Nanobody design against a Streptomyces DUF3168 domain-containing protein

Target sequence: MPPVFPDVEAMVIDFLRDRLPNGVEFGTFVPHEYDGANPFVVVHRIGGFMNWPALDNATVEIEVWSDSREHGHDVAQLVVSELMGTRLTGQPFARVVVIAGLVYMVEDVTELSQWVSTYQISVRPERG

Starting nanobody, numbered sequentially rather than by an antibody scheme: EVQLVESGGGLVQAGGSLRLSCVASGIIVGDHSLAWYRQPPGNERDWVATIKLSLKLYADSVKGRFTVSRDNAKNTLYLQMNSLEPEDTATYYCWDQASKIWGQGTLVTVSS

Predicted structure:
């Protein structure tokens, strides 16, 4: 039976939800009515390459949205710390590497703050 | 051994205010992610507020009415509850994310 690789976006969201403070929200896109009050973490798979059939090496962009540059930065730092931490019990990833560290942006229309980082996240296939 | 002890609950009229306290031992409050939860009678425990460093987060139902804070010298977490509504009636718990330890809870009853 050929291998099937897991949904990397869902894996990263579940991993971060378990580790970041309660009240931080997560998704693969920012809801239309999002106002910035609670930080929102967006996880996008933006590319990658496969070492078939052993690894899926996803390029994952993580955006931390908020109405406060400081609060967004605090949450973004926690994202980096948890993904790169050496104390990962129950970590589902074969490998995590930072491709680009934190970059601050302001979304043109809403003027909400964003902190963006990019990772290569490698996962093994699900056993079938 | 981590311990969290809540106090300050009681009976209050709608529109009133209460301040809850959570005294911690075995952790340093200033270093931890701490939260308030509440369990309405016959219901599951719901998240209310979180504090970590300067970050303060609130459930939509309490935004603008409740404020979480801490006093590092007293190793104590606070929840200031204003404009209380009957729907705020619950047992309130503090919780430490790192240790997964809950306090024993303090009952808040809001009469209409």
């Amino acid at each position: 039976m050929p291998p099937v690789f897991p949904d990397v976006e869902a894996m990263v969201i579940d991993f971060l939800r378990d580790r970041l403070p309660n009240g931080v929200e997560f998704g693969t896109f920012v809801p239309h009515e999002y106002d910035g009050a609670n930080p929102f973490v967006v996880v996008h798979r933006i590319g990658g390459f496969m070492n078939w059939p052993a690894l899926d090496n996803a390029t994952v962009e993580i955006e931390v949205w908020s109405d406060s540059r400081e609060h967004g930065h605090d949450v973004a730092q926690l994202v980096v710390s948890e993904l790169m931490g050496t104390r990962l019990t129950g970590q589902p990833f074969a490998r995590v590497v930072v491709i680009a560290g934190l970059v601050y942006m302001v979304e043109d229309v809403t003027e909400l703050s964003q902190w963006v980082s990019t990772y290569q996240i490698s996962v093994r296939p699900e056993r079938g | 051994e981590v311990q969290l002890v809540e106090s300050g609950g009681g009976l209050v009229q709608a529109g009133g205010s209460l301040r809850l306290s959570c005294v911690a031992s075995g952790i340093i409050v200033g270093d931890h992610s701490l939260a308030w939860y509440r369990q309405p009678p016959g219901n599951e425990r719901d998240w209310v507020a979180t504090i970590k460093l300067s970050l303060k987060l609130y459930a939509d139902s309490v935004k603008g009415r409740f404020t979480v804070s801490r006093d590092n010298a007293k190793n104590t977490l606070y929840l200031q509850m204003n404009s209380l509504e009957p729907e705020d009636t619950a047992t309130y718990y503090c919780w430490d994310q790192a240790s997964k330890i809950w306090g024993q809870g303090t009952l808040v009853t809001v009469s209409s």

All structures and outcomes here were predicted by computer, and none was measured in a laboratory.

Variant 1. After the change of glutamine 97 to methionine in the binder's CDR3 loop, the complex was predicted to be less stable. Neither version could be placed reliably on the target, so no contact explained the decline. The starting design was kept.

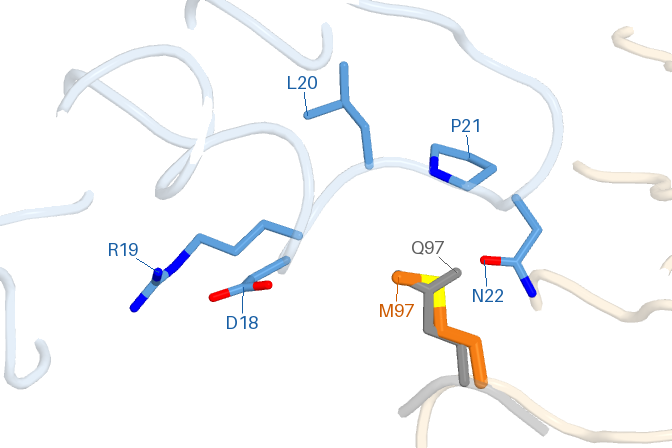
Glutamine 97 to methionine, with the old side chain gray, the new one orange and target residues Asp18 through Asn22 blue. Dashes in these pictures mark polar contacts in a single prediction; the text goes by what most predictions agree on, which may be fewer bonds.

Variant 2. Changing tyrosine 58 to phenylalanine in CDR2 made predicted binding about the same. With or without the ring's hydroxyl, the binder's position remained uncertain, and the change was dropped.

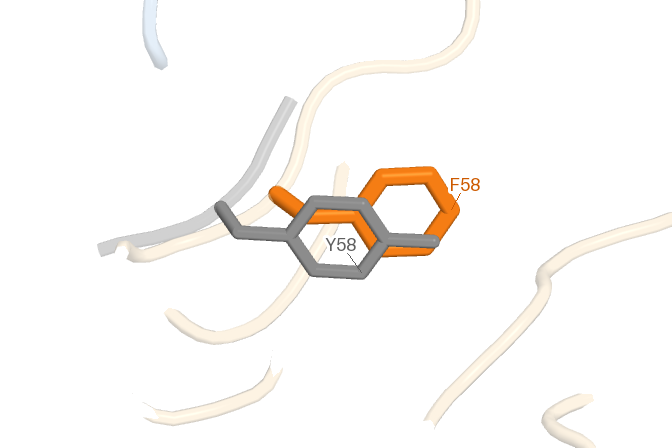
Tyrosine 58 to phenylalanine, with no target residue near enough to draw.

Variant 3. Three CDR2 changes, threonine 50 to valine, serine 54 to alanine and leucine 57 to glutamate, resulted in a loss of predicted binding. They removed two hydroxyls and added a negative charge, but with no defined interface the cause could not be traced. None was kept.

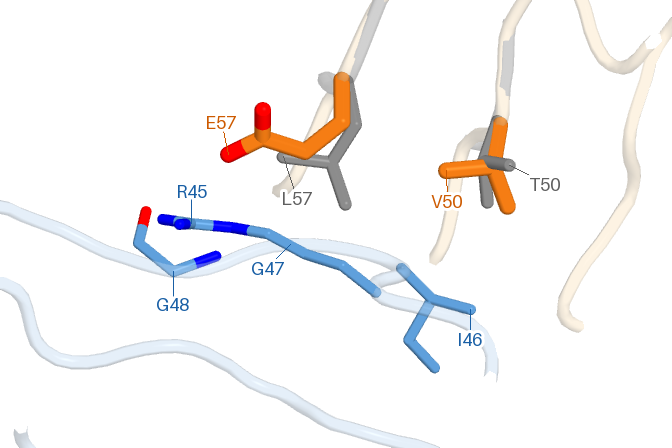
Leucine 57 to glutamate and threonine 50 to valine near target Arg45 through Gly48, with the old binder laid onto the new pose.

Variant 4. Relative to the starting design, changing leucine 57 to aspartate lowered predicted affinity. An acidic side chain may have suited this CDR2 position poorly, though there were no dependable contacts to show why. Leucine stayed.

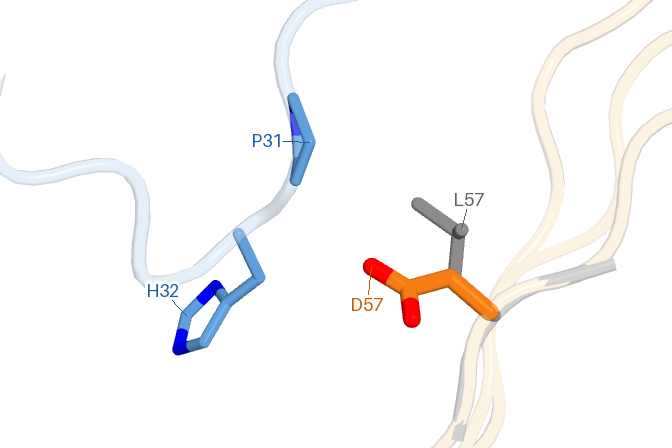
Leucine 57 to aspartate near target Pro31 and His32, with the old binder laid onto the new pose.

Variant 5. Following the change of serine 33 to phenylalanine in CDR1, the modelled complex was less stable. Replacing a small polar group with a large ring still gave no settled binding site, leaving the decline unexplained. The starting design remained the best so far.

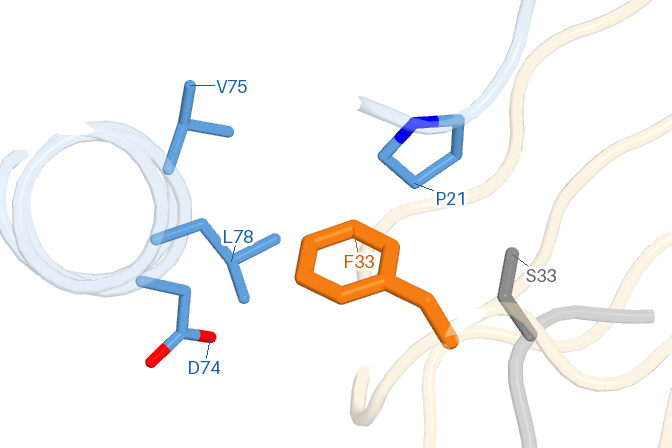
Serine 33 to phenylalanine, with target Pro21, Asp74, Val75 and Leu78.

Variant 6. Changing leucine 57 to methionine in CDR2 made predicted binding stronger. The binder now took a well-defined position, with Met57 against target Pro21, Gly23, Val24, Asn38 and Pro39. Both side chains are hydrophobic, but unbranched, flexible methionine probably fitted among these loop residues more easily. This became the best design so far.

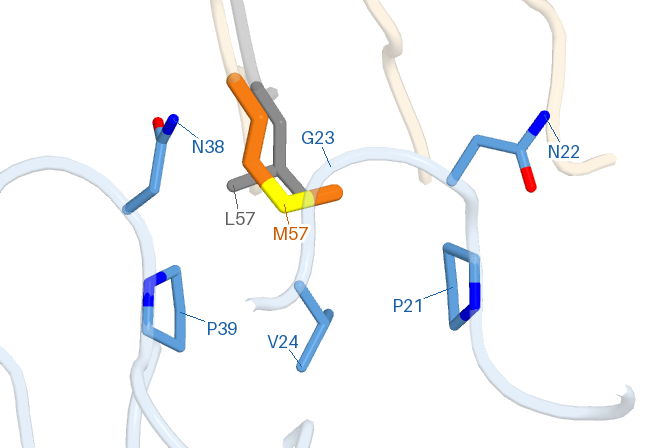
Leucine 57 to methionine, with target Pro21 through Val24, Asn38 and Pro39.

Variant 7. When the binder took on tyrosine 58 to leucine in CDR2, the result was a large loss of predicted binding. Tyr58 had made a backbone hydrogen bond to target Asn38, whereas the variant had no reliable placement. Leucine offers the same backbone, so that bond alone did not explain the loss. Tyrosine was retained.

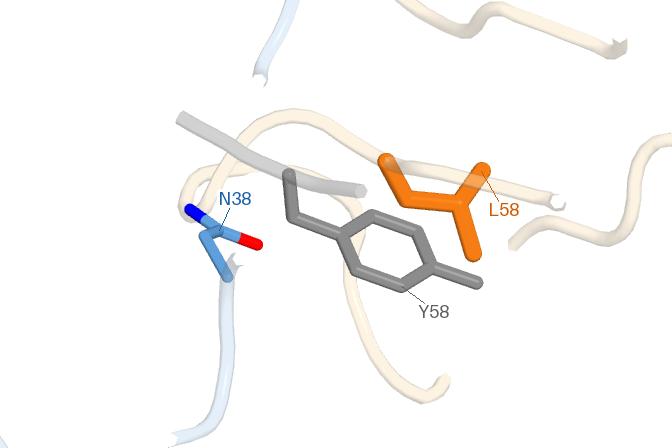
Tyrosine 58 to leucine, with target Asn38.

Variant 8. Against the best design so far, changing methionine 57 to tyrosine sharply lowered predicted affinity. Methionine had nestled between the target loops carrying Gly23 and Pro39, and with tyrosine the interface was no longer defined. The rigid ring was probably too bulky for that space, and methionine stayed.

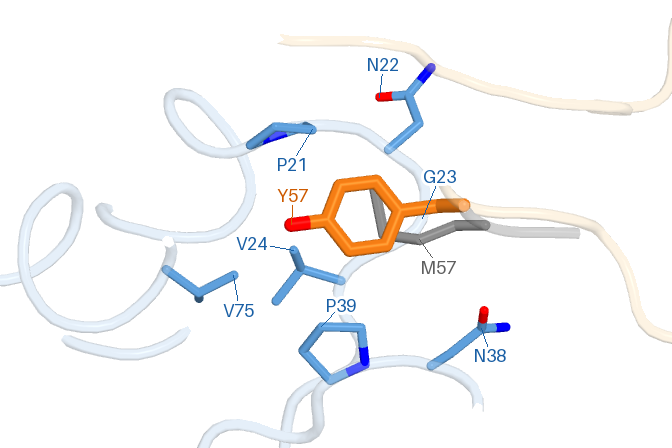
Methionine 57 to tyrosine, with target Pro21 through Val24, Asn38, Pro39 and Val75.

Variant 9. After the change of threonine 50 to isoleucine in CDR2, the modelled complex was far less stable. Thr50 had hydrogen-bonded to the backbone of target Asn22. Isoleucine has no hydroxyl for that bond, which may be why the binder's position became uncertain. The change was discarded.

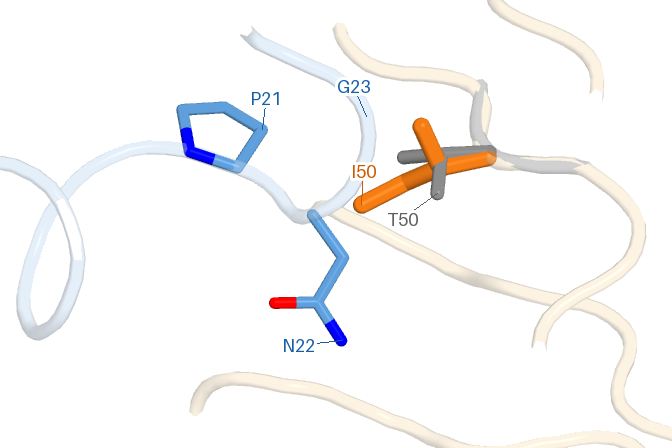
Threonine 50 to isoleucine, laid onto the earlier pose, with target Pro21, Asn22 and Gly23.

Variant 10. Changing serine 33 to threonine in CDR1, with lysine 56 to leucine and tyrosine 58 to arginine in CDR2, made predicted binding much stronger. Thr33, with its extra methyl, rested against target Pro21, which serine had only grazed. Leu56 brushed target Ala37 and Asn38, much as lysine had brushed Asn38, and Arg58 kept the backbone hydrogen bond to Asn38. Elsewhere, binder Ser54 gained a hydrogen bond to target His71, binder Lys63 a salt bridge with Asp35, and binder Gln97 contact with Pro21, while binder Trp47 left Asn22. This suggested a resettling of the interface that could not be credited to any one change. All three were carried forward.

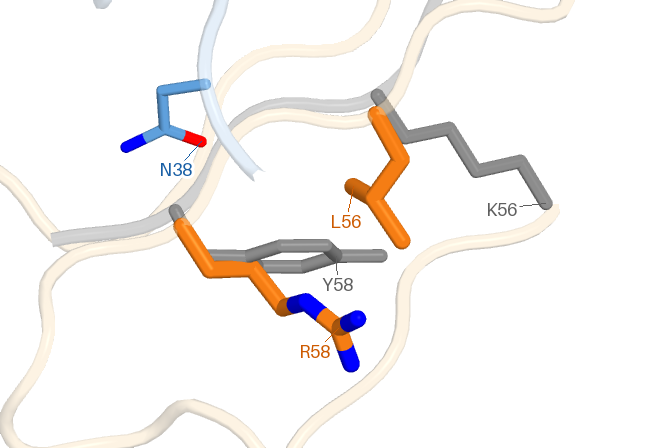
Tyrosine 58 to arginine and lysine 56 to leucine, with target Asn38.

Variant 11. Taking on threonine 50 to leucine, leucine 55 to proline and leucine 56 to threonine, all in CDR2, brought a large loss of predicted binding. Thr50 had hydrogen-bonded to target Asn22, Leu55 had lain against target Pro39 and His71, and Leu56 had been peripheral. The variant could not be placed with confidence, perhaps because the hydroxyl was gone or because proline constrained the loop. It was set aside.

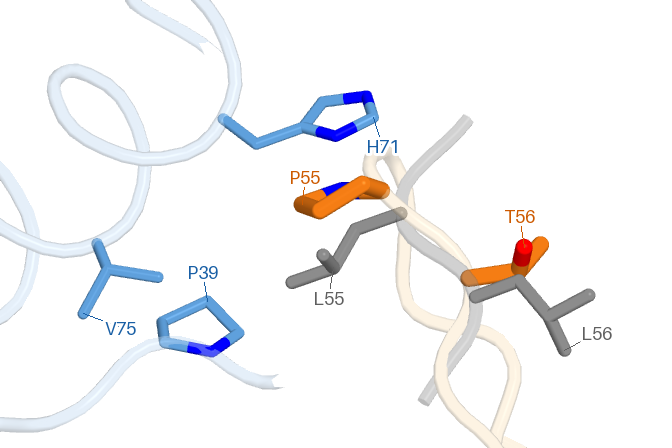
Leucine 55 to proline and leucine 56 to threonine, laid onto the earlier pose, with target Pro39, His71 and Val75.

Variant 12. Following threonine 33 to isoleucine in CDR1, with threonine 50 to asparagine and lysine 52 to arginine in CDR2, the predicted complex was far less stable. The old residues had together covered target Pro21, Asn22 and Leu78, and no dependable interface remained. Each replacement was larger, so crowding was plausible, but their effects could not be separated. None was kept.

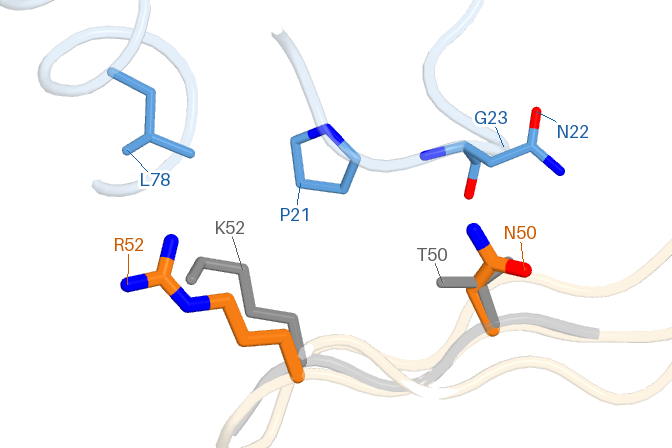
Lysine 52 to arginine and threonine 50 to asparagine, laid onto the earlier pose, with target Pro21 through Gly23 and Leu78.

Variant 13. Changing serine 99 to threonine in CDR3 made no appreciable difference to predicted binding. Neither residue touched the target consistently, so the added methyl presumably had nothing to engage. Serine stayed.

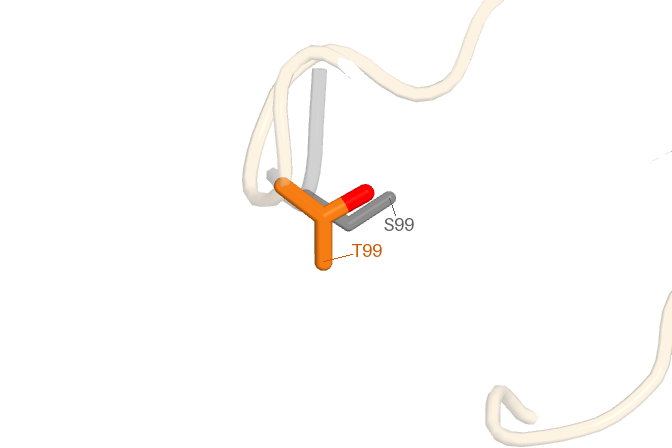
Serine 99 to threonine, with no target residue near enough to draw.

Variant 14. Compared with the best design so far, changing lysine 52 to tryptophan in CDR2 greatly raised predicted affinity. Lysine had reached target Pro21 and Leu78. Tryptophan kept both and added Asp74 and Val75 on the target helix, while binder Leu53 also came against Asp74. The broad indole ring probably covered this largely nonpolar patch better than a slender, charged chain. The change was carried forward.

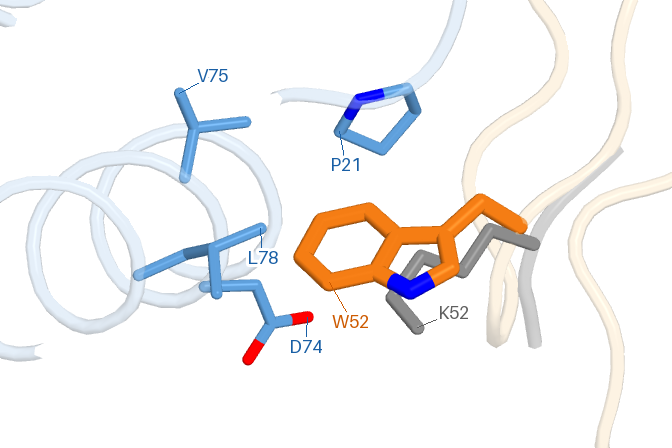
Lysine 52 to tryptophan, with target Pro21, Asp74, Val75 and Leu78.

Variant 15. When the binder took on leucine 53 to phenylalanine in CDR2, predicted binding was essentially unchanged. Leucine had leaned on target Asp74, while phenylalanine made no lasting contact, suggesting that this pairing of a nonpolar group with an acidic residue contributed little. Leucine was retained.

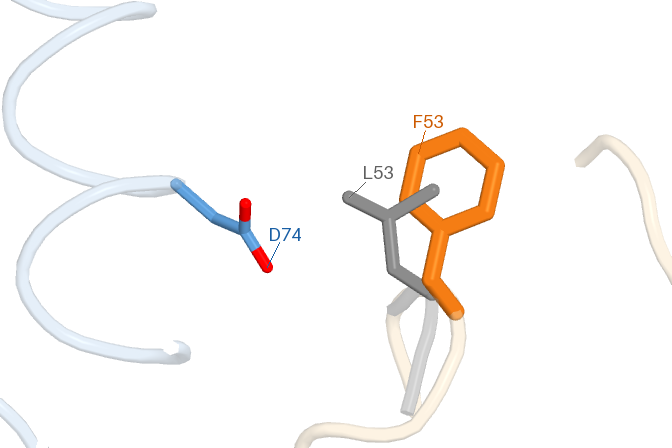
Leucine 53 to phenylalanine, with target Asp74.

Variant 16. With the best design so far as the baseline, changing leucine 56 to aspartate in CDR2 lowered predicted affinity. Both residues only skimmed target Ala37 and Asn38, so the contacts did not account for the decline. A negative charge may have been unfavorable at a site that already carried acidic residues. The change was dropped.

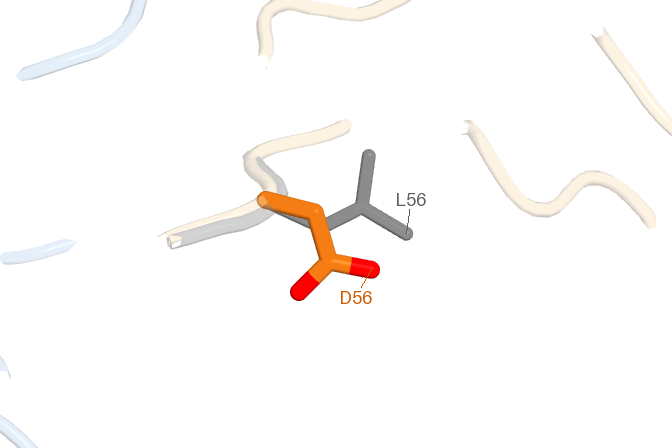
Leucine 56 to aspartate, with no target residue near enough to draw.

Variant 17. After serine 54 to valine, leucine 55 to aspartate and leucine 56 to lysine, all in CDR2, the modelled complex was much less stable. Ser54 had hydrogen-bonded to target His71 through both backbone and side chain, Leu55 had covered target Pro39 and His71, and Leu56 had made only glancing contact. The variant found no clear position. Losing the hydroxyl or putting a charge into a nonpolar contact could each have contributed, and none of the changes was kept.

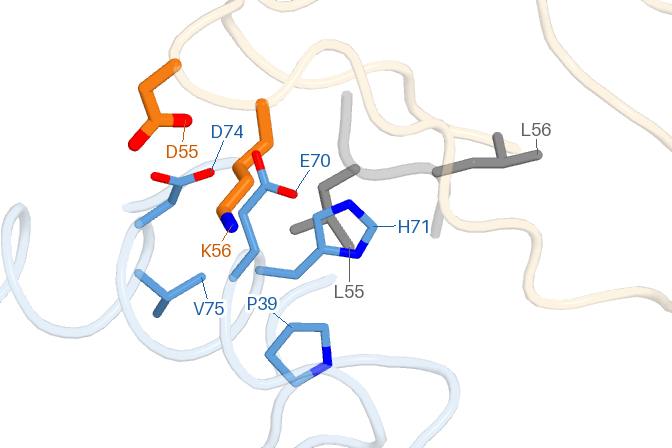
Leucine 55 to aspartate and leucine 56 to lysine, laid onto the earlier pose, with target Pro39, Glu70, His71, Asp74 and Val75.

Variant 18. Changing tryptophan 52 to tyrosine, methionine 57 to leucine and arginine 58 to tyrosine in CDR2 made predicted binding far weaker. Tyr52 held target Pro21 and Leu78 but lost Asp74 and Val75, Leu57 retained only target Gly23, and Tyr58 lacked the bond to target Asn38. Binder Thr50 also lost its packing against Asn22, and binder Lys63 its salt bridge. Binder Ser54 traded His71 for hydrogen bonds to target Glu70 and Asp74, and binder Gln97 gained one to the backbone of Arg19. These new bonds apparently could not offset the losses, though no single change could be blamed. The variant was discarded.

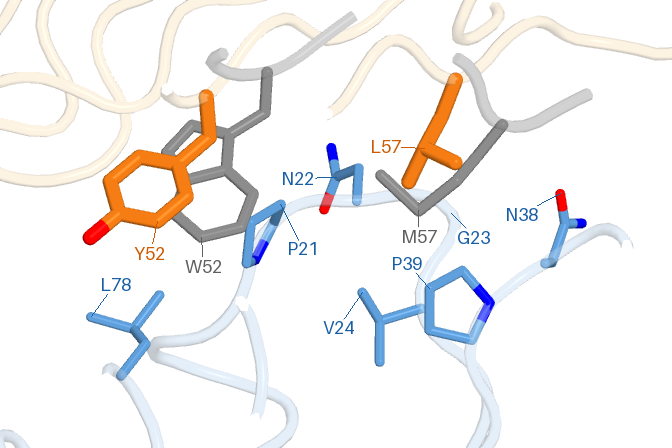
Methionine 57 to leucine and tryptophan 52 to tyrosine, with target Pro21 through Val24, Asn38, Pro39 and Leu78.

The best design overall was variant 14, which carried Thr33, Trp52, Leu56, Met57 and Arg58 and was predicted to bind far better than the starting nanobody.

Final sequence: EVQLVESGGGLVQAGGSLRLSCVASGIIVGDHTLAWYRQPPGNERDWVATIWLSLLMRADSVKGRFTVSRDNAKNTLYLQMNSLEPEDTATYYCWDQASKIWGQGTLVTVSS

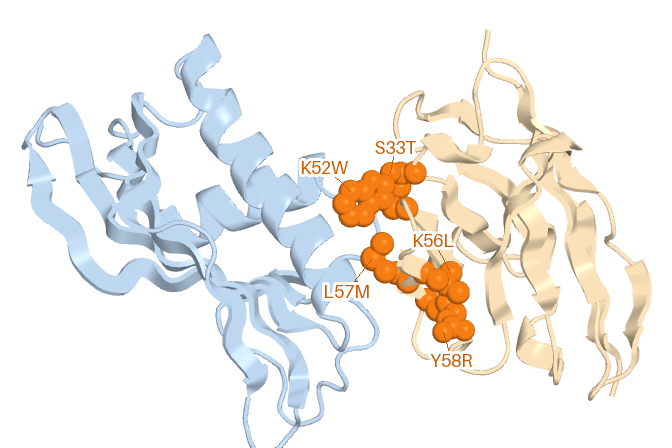
The whole final complex, with the target pale blue, the binder pale orange and the side chains that differ from the start as orange spheres.

The predictions favored a binder whose CDR2 spanned the target's Pro21 and Asn38 loops and the helix carrying His71 and Leu78. The clearest gains, each from a single change, came from flexible, hydrophobic methionine at binder position 57 and broad, aromatic tryptophan at 52. A small hydroxyl-bearing residue was favored at 50, where threonine bonded to the target backbone.

Binder Thr33, Ser54, Leu55 and Arg58 supported a small side chain at 33, a hydrogen-bonding one at 54, a nonpolar one at 55 and arginine at 58, although that evidence came from combined changes. In CDR3, Gln97 bonded to the backbone of target Leu20 and Asn22, while framework residues Tyr37, Trp47 and Lys63 engaged target Asn22, Gly23 and Asp35, respectively. Binder positions 53 and 99 each tolerated the one replacement tried.

The predictions argued against acidic residues at binder positions 55 to 57, most directly at 56 and 57, and against leucine or tyrosine at 57, leucine at 58 and loss of the hydroxyl at 50.